The target is a DUF3793 domain-containing protein from Bacillota, with the sequence: MPLSAHEFERRLIFYASPTLTKLKVACMYNLNDLDDLEECIDYYNEILNKKDIYLKVLSIKGRSMIYVYQKEKLNKLCSCTQIQKIFKQYDYNCTSLETLIIDLQKRLNSNGFPHEIGLFLGYPMTDVLGFIEGRKHLSAGYWKVYSHVKNCQQTFDKYHKCTHELCKRFNQGESIEQICRYV

The starting design is a 93-residue minibinder: MSKELLEYLKDELSFTISYSGGKLGNFMNEIALYDKEDKKFYFIDSVEEEDEDGNVKKLKLLKLDEDGETSDSPDNIYYAIFDDDYNVTIIKQ

Backbone model:
């Protein structure tokens, strides 16, 4: 067990609970203050990969961002014809999920922010395009909403409730493995 | 707010806003800050001020408890104020 295991779990639970419980396709968060980050990533991938949940470090201008995703679900989303068309507009190599993520990391280190990043987080395509096109959003939560406001709000409420419940269980002494056992 | 937490929050907010071109994009609620000293999260609640180009000048932050609950109690409210170079000053309400 890595030295930073408890702190790593705390951050993972807070940011990624909706993804850990399969409600949300993926999430990303910064994590730059753990000396044994690589050990933590390897350790928790051994546990979470059994549930189709993957952890990847994205290096962005000298900082580390943790990308947490449901691999099969994300791969299905990224294979959709409409989403593939958007990736091709940005010159992504669409051969595999792995090549898409490599290209995202390259764009995160380039000039200009890759606003298509919402596709890697499972945001609705219409909301990703609404932001890119400079339209005025109708609501906001986990992302800026451009259509289907009521449905998006219900989704955000589920994510908040999930996060609250899992944080409570973690603070009562449950581990990530216990929390994710029956998901 | 401790001096160490203040420096951490300034660094994370300065990087996030500068990296996003001065704007708070589609990461609004996925941007939360963690203070490892008191084991509390700080949530970016709202954009309080933007300049005429839409660059963030002031953010409202809410201190969360260890279960992730939010409160608008004055004891939990902080503001992050950005200058033109994305340097941030954090003040308590």
């Amino acid at each position: 067990m890595p030295l930073s295991a408890h702190e790593f779990e705390r951050r993972l639970i807070f940011y990624a609970s909706p993804t850990l419980t399969k409600l949300k396709v993926a999430c990303m968060y910064n994590l730059n203050d753990l000396d044994d980050l690589e050990e933590c990533i390897d350790y928790y991938n051994e546990i979470l990969n059994k549930k189709d949940i993957y952890l990847k470090v994205l290096s962005i201008k000298g900082r580390s961002m943790i990308y947490v995703y449901q691999k099969e679900k994300l791969n299905k989303l990224c294979s959709c014809t409409q989403i593939q068309k958007i990736f091709k507009q940005y010159d992504y190599n669409c051969t595999s999920l792995e090549t898409l993520i490599i290209d995202l990391q390259k764009r995160l280190n380039s000039n200009g922010f890759p606003h298509e990043i919402g596709l890697f987080l499972g945001y609705p395509m219409t909301d990703v395009l609404g932001f890119i096109e400079g339209r005025k959003h109708l609501s906001a939560g986990y992302w800026k909403v451009y259509s289907h406001v009521k449905n998006c709000q219900q989704t955000f409420d589920k994510y908040h409730k999930c996060t609250h419940e899992l944080c409570k269980r973690f603070n009562q002494g449950e581990s990530i493995e216990q929390i994710c056992r029956y998901v | 707010m401790s001096k160490e937490l203040l420096e951490y929050l300034k660094d994370e907010l300065s990087f996030t806003i500068s990296y996003s071109g001065g704007k708070l994009g589609n990461f609004m609620n996925e941007i939360a800050l963690y203070d490892k000293e008191d084991k509390k999260f700080y949530f970016i609640d709202s954009v309080e001020e933007e300049d005429e180009d839409g660059n963030v000048k002031k953010l409202k932050l809410l201190k969360l408890d260890e279960d992730g609950e939010t409160s608008d109690s004055p004891d939990n409210i902080y503001y992050a104020i950005f200058d033109d170079d994305y340097n941030v000053t954090i003040i308590k309400q």

The site has several parts. A target helix presents Arg10, Arg11, Phe14 and Tyr15 to the binder's strands. Target Ile60, Lys61 and Arg63 meet the binder's first helix, while its second helix lies against target Phe113, Ile117, Tyr123 and the loop from Ala140 to Lys144. A binder loop also reaches target His164, Lys168 and Asn171. All structures and changes in binding described here come from computation, not measurement.

Each trial is compared with the reference, the best design so far, which is initially the starting design. Swaps are always in the binder.

The first trial swaps Ala32 to Gly and Leu64 to Tyr, and predicted affinity increases greatly. Ala32, in a loop, rests on target Phe14 and Tyr15, whereas glycine only brushes the surface. Tyr64, in the third strand, keeps leucine's contact with target Phe14. An aromatic partner may suit that ring, or glycine may let the loop settle differently, but neither swap is tested alone. Both enter the reference.

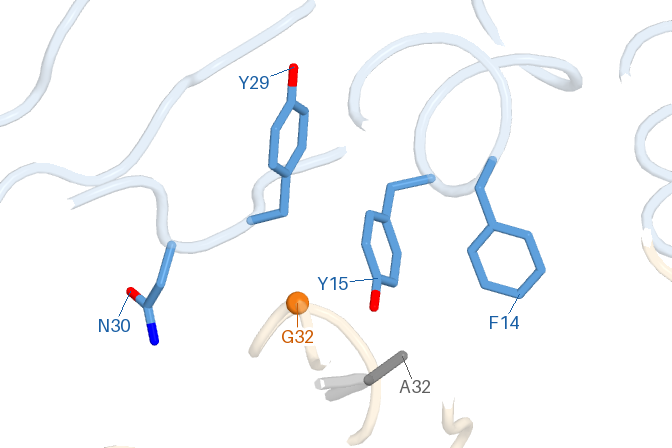
Ala32 to Gly near target Phe14, Tyr15 and Asn30, with the old side chain in gray, the new residue in orange and target residues in blue. Dashes in these pictures mark polar contacts in a single prediction; the text goes by what most predictions agree on, which may be fewer bonds.

The second trial swaps Glu12 to Asp and Gly68 to Ala, which is predicted to destabilize the complex severely. Glu12, in the first helix, forms a salt bridge with target Arg63, while the shorter aspartate finds no lasting partner. Loop position 68 leaves the vicinity of target His164 as the binder adopts a different pose. Either lost reach or a less flexible loop could be responsible. The reference stands.

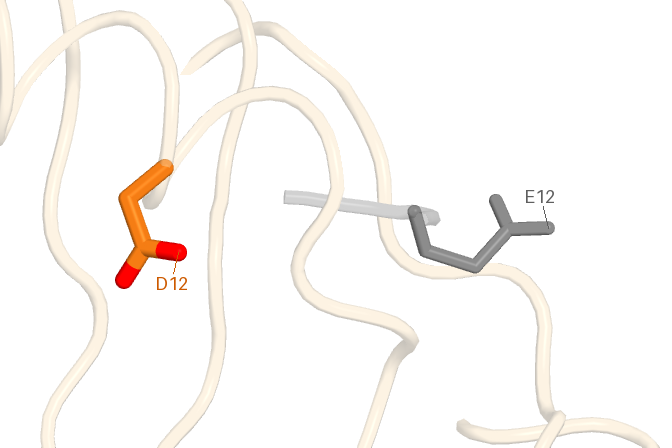
Glu12 to Asp, with the old binder superimposed on the new pose and no target residue near enough to draw.

The third trial, Phe27 to Glu, is predicted to be damaging. From the second helix, Phe27 nestles against target Met65, Phe113 and Ile117. Glutamate still reaches the latter two, but brings a charge into hydrophobic surroundings, where shedding its water is probably costly. Phe27 stays.

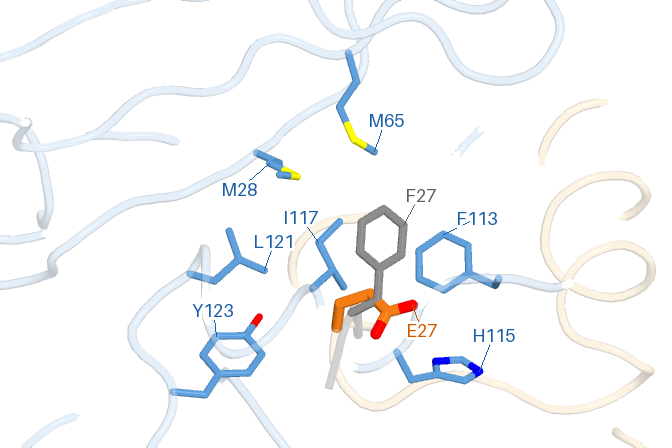
Phe27 to Glu among target Met65, Phe113, Ile117 and Tyr123.

In the fourth trial, Asn26 to Phe, predicted affinity decreases. Asn26, also in the second helix, hydrogen-bonds to the backbone of target Asp127 and, through its own backbone, to target Tyr123. Phenylalanine touches more of the target, including Ile117 and Phe131, but those bonds disappear, as does the salt bridge from binder Glu30 to target Lys24. The added packing apparently cannot repay the polar losses, and the swap is dropped.

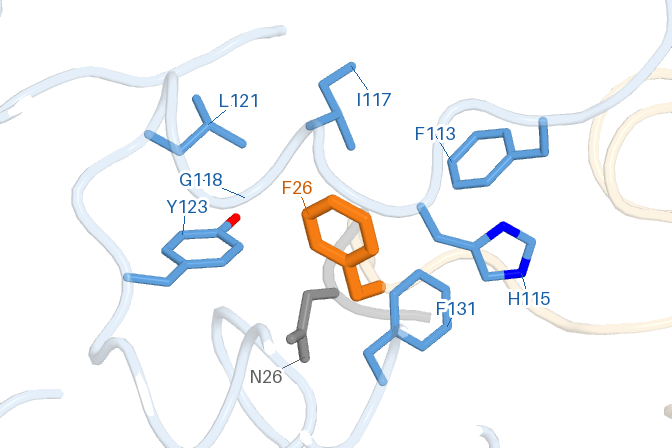
Asn26 to Phe beside target Ile117, Gly118, Tyr123 and Phe131.

The fifth trial combines Phe27 to Asn with Glu50 to Trp, and the design is predicted to bind worse. Of the ring's partners, asparagine retains only target Ile117. In the second strand, Trp50 gives up a salt bridge to target Lys144 without making a steady contact of its own. Either loss could matter, though the result fits a preference for a ring at position 27. Neither swap is kept.

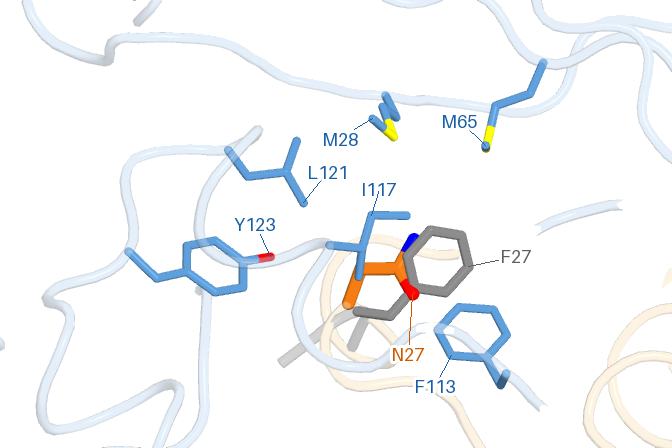
Phe27 to Asn with target Met65, Phe113 and Ile117.

The sixth trial, Tyr19 to Val with Gly32 to Trp, is predicted to be tolerated, with little net change. Tyr19, in the first helix, lies across target Ile60, Lys61, Leu108 and Phe113, while valine reaches only Lys61. Trp32 adds packing against target Phe14 and Tyr15 and a backbone hydrogen bond to Tyr15. The pair alone cannot show what each swap contributes, and the reference is unchanged.

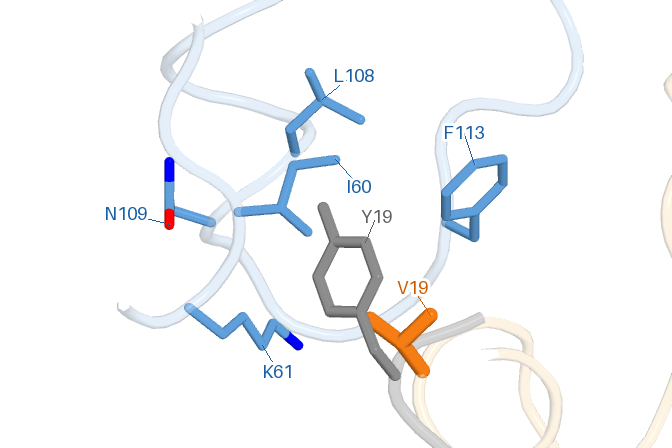
Tyr19 to Val near target Ile60, Lys61, Leu108 and Phe113.

The seventh trial takes Gly32 to Trp alone, which is predicted to destabilize the complex. Tryptophan again covers target Phe14 and Tyr15, but binder Glu30 loses its contacts with target Met28, suggesting that the bulk disturbs its neighbors. Val19 therefore seems to have offset this penalty in the sixth trial, for reasons the contacts do not reveal. Gly32 remains.

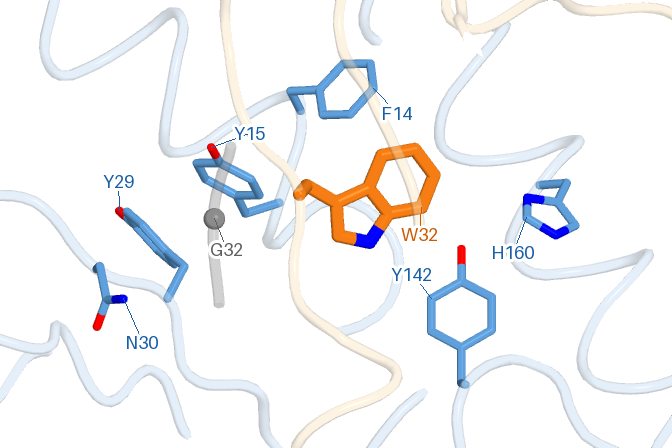
Gly32 to Trp next to target Phe14, Tyr15 and His160.

The eighth trial, Leu33 to Phe, is predicted to be advantageous. This first-strand position makes the same backbone hydrogen bond to target Tyr15 with either side chain, so its direct contacts do not explain the gain. The effect may be indirect: contacts shift along the second helix, where binder Phe27 now also reaches target Leu121. Phe33 joins the reference.

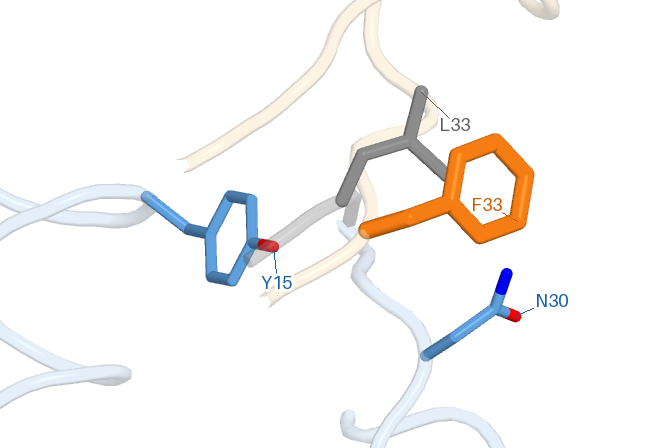
Leu33 to Phe with target Tyr15 and Asn30.

The ninth trial swaps Phe27 to Tyr and Met28 to Trp, and predicted affinity stays about level. Tyr27 holds on to target Phe113, Ile117 and Tyr123, though not Met65 or Leu121. Next to it, Trp28 touches target Phe113, as methionine does. Retaining an aromatic ring at position 27 plausibly preserves the packing that matters. The reference is retained.

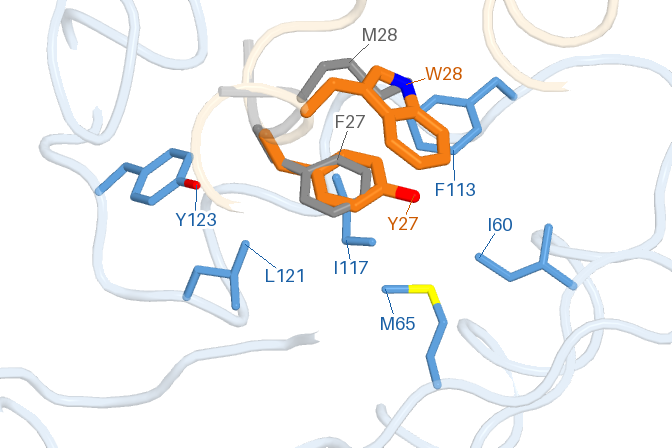
Phe27 to Tyr and Met28 to Trp around target Met65, Phe113, Ile117 and Tyr123.

The tenth trial, Phe15 to Glu with Tyr19 to Glu, is predicted to be tolerated, without a gain. These first-helix rings together cover target Ile60, Lys61, Arg63 and Phe113, and Tyr19 also hydrogen-bonds to the target backbone. Most of this goes, but Glu19 forms a salt bridge with target Lys61. Acids may compensate because this patch is positively charged. The swaps are not carried forward.

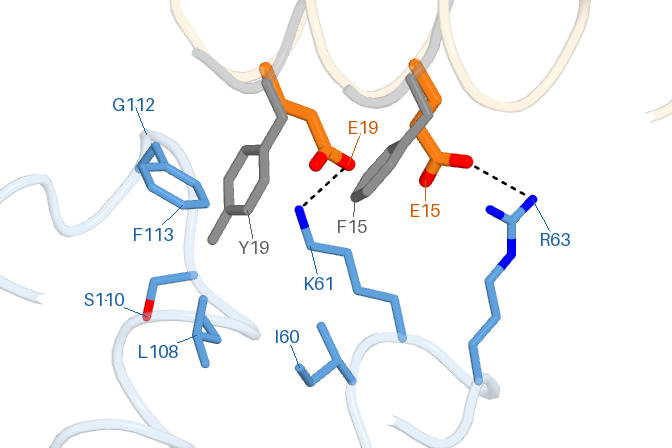
Phe15 to Glu and Tyr19 to Glu near target Ile60, Lys61, Arg63 and Phe113.

With Asp65 to Ile and Glu66 to Ser, the design in the eleventh trial is predicted to bind far worse. In this loop, Asp65 only grazes target Phe14, and the Glu66 backbone hydrogen-bonds to target Asn171. Neither replacement keeps a stable contact. Serine has the same backbone atoms, so the lost bond hints at a change in loop shape or placement, although the contacts hardly account for so large a drop. Both acids stay.

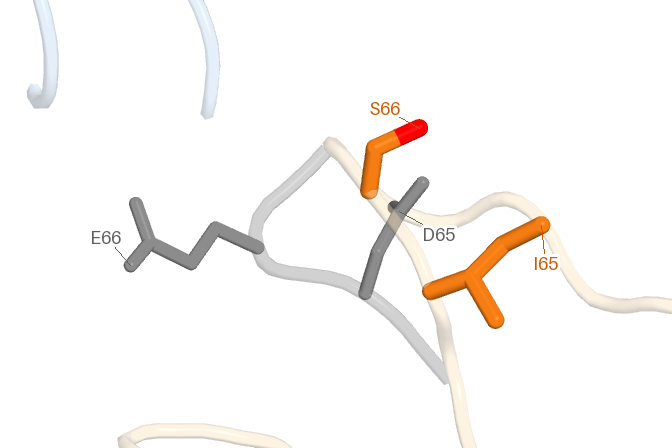
Asp65 to Ile and Glu66 to Ser, with the old binder overlaid on the new pose and no target residue within drawing range.

The twelfth trial swaps Asn29 to Tyr and Phe43 to Lys, which is predicted to stabilize the complex. Asn29, in the second helix, merely skims the neighboring target loop, whereas tyrosine lies against its Ala140, Tyr142 and Lys144. In the second strand, Lys43 keeps contact with target Phe14 but loses Tyr15. Better coverage of the loop is a plausible cause, but the swaps are not separated. Both pass into the reference.

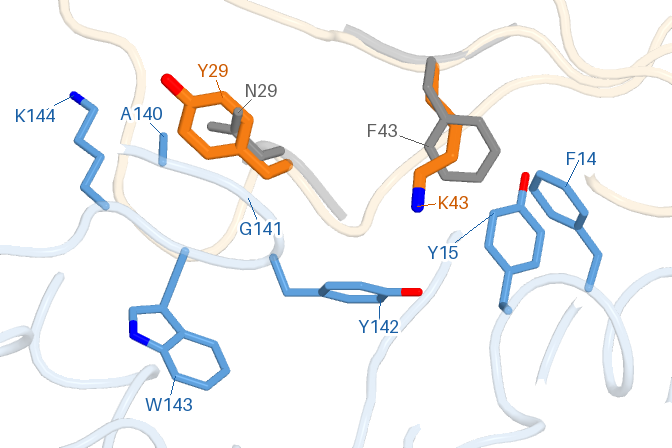
Asn29 to Tyr and Phe43 to Lys with target Phe14, Tyr15, Ala140, Tyr142 and Lys144.

In the thirteenth trial, Tyr19 to His with Phe41 to Val, predicted affinity decreases. His19 keeps none of tyrosine's contacts. Phe41, in the second strand, spans target Arg10, Arg11, Phe14 and Tyr15, and the smaller valine misses the arginines. Binder Phe33 and Tyr34 also lose hydrogen bonds to that helix. Earlier tolerance at position 19 casts suspicion on Val41, without proving it responsible. Both swaps are discarded.

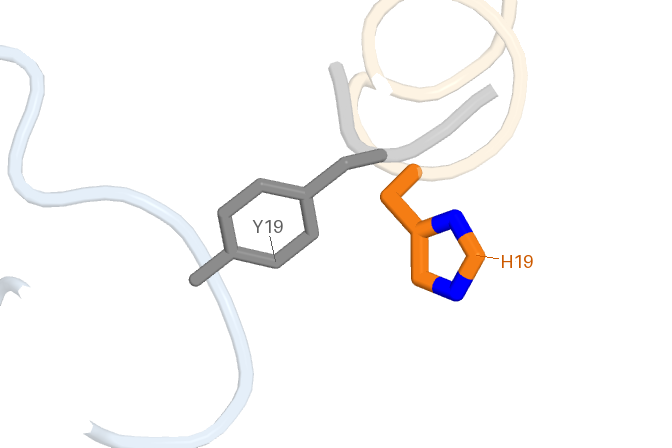
Tyr19 to His, with the old binder aligned to the new pose and no target residue close enough to show.

The fourteenth trial, Asn26 to Pro with Tyr79 to Glu, is predicted to be damaging. Proline touches target Phe131 and Trp143 but cannot donate hydrogen bonds, and asparagine's bonds to the backbone of target Asp127 and Lys144 vanish. That echoes the fourth trial. Position 79, in the fourth strand, has no consistent target contact either way, though it could affect the binder's fold. The reference holds.

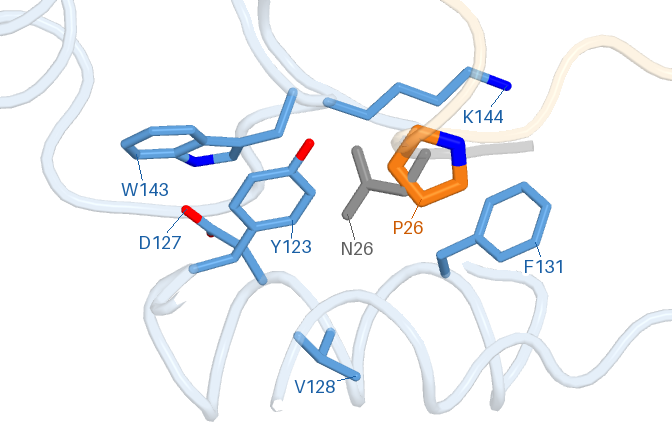
Asn26 to Pro among target Asp127, Phe131, Trp143 and Lys144.

The fifteenth trial, Phe41 to Tyr, is predicted to destabilize the complex. The ring still meets target Arg10 and Phe14 but no longer Arg11 or Tyr15. Only a hydroxyl is added, which suggests a snug site with little room for a polar group. Phe41 is kept.

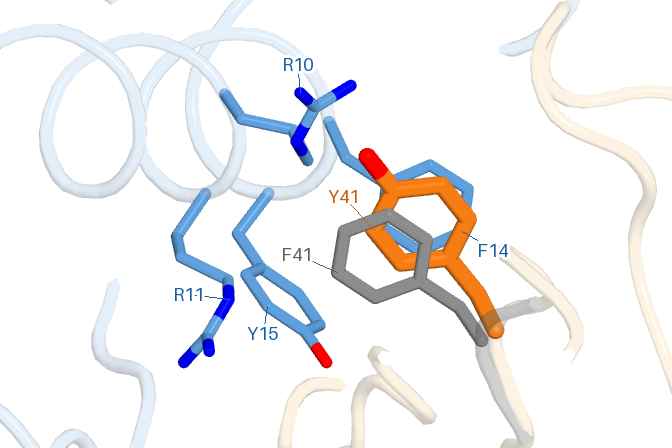
Phe41 to Tyr against target Arg10, Arg11, Phe14 and Tyr15.

The best design overall comes from the twelfth trial and is predicted to bind far better than the start, with a confidently modelled interface. It carries Asn29 to Tyr, Ala32 to Gly, Leu33 to Phe, Phe43 to Lys and Leu64 to Tyr.

Its sequence is: MSKELLEYLKDELSFTISYSGGKLGNFMYEIGFYDKEDKKFYKIDSVEEEDEDGNVKKLKLLKYDEDGETSDSPDNIYYAIFDDDYNVTIIKQ

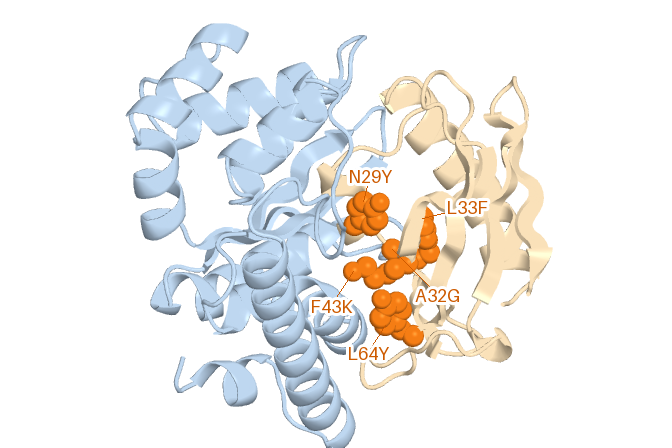
The whole final complex, with the target in pale blue, the binder in pale orange and side chains that differ from the start as orange spheres.

Against this target, the predictions favor an aromatic ring at binder position 27, facing target Phe113 and Ile117, and phenylalanine at 41, facing the helix that bears target Phe14 and Tyr15. They also favor a hydrogen-bonding asparagine at 26 and phenylalanine at 33. Binder Gly32 with Tyr64, and Tyr29 with Lys43, are supported as pairs. Positions 15 and 19 are more forgiving than their extensive contacts suggest, together accepting glutamates near target Lys61.

The predictions argue against an acid at 27, phenylalanine at 26, tryptophan alone at 32 and even an added hydroxyl at 41. The largest predicted losses follow paired swaps at Glu12 and Gly68, and at Asp65 and Glu66, so the salt bridge to target Arg63 and the binder loop facing target His164 and Asn171 are best preserved.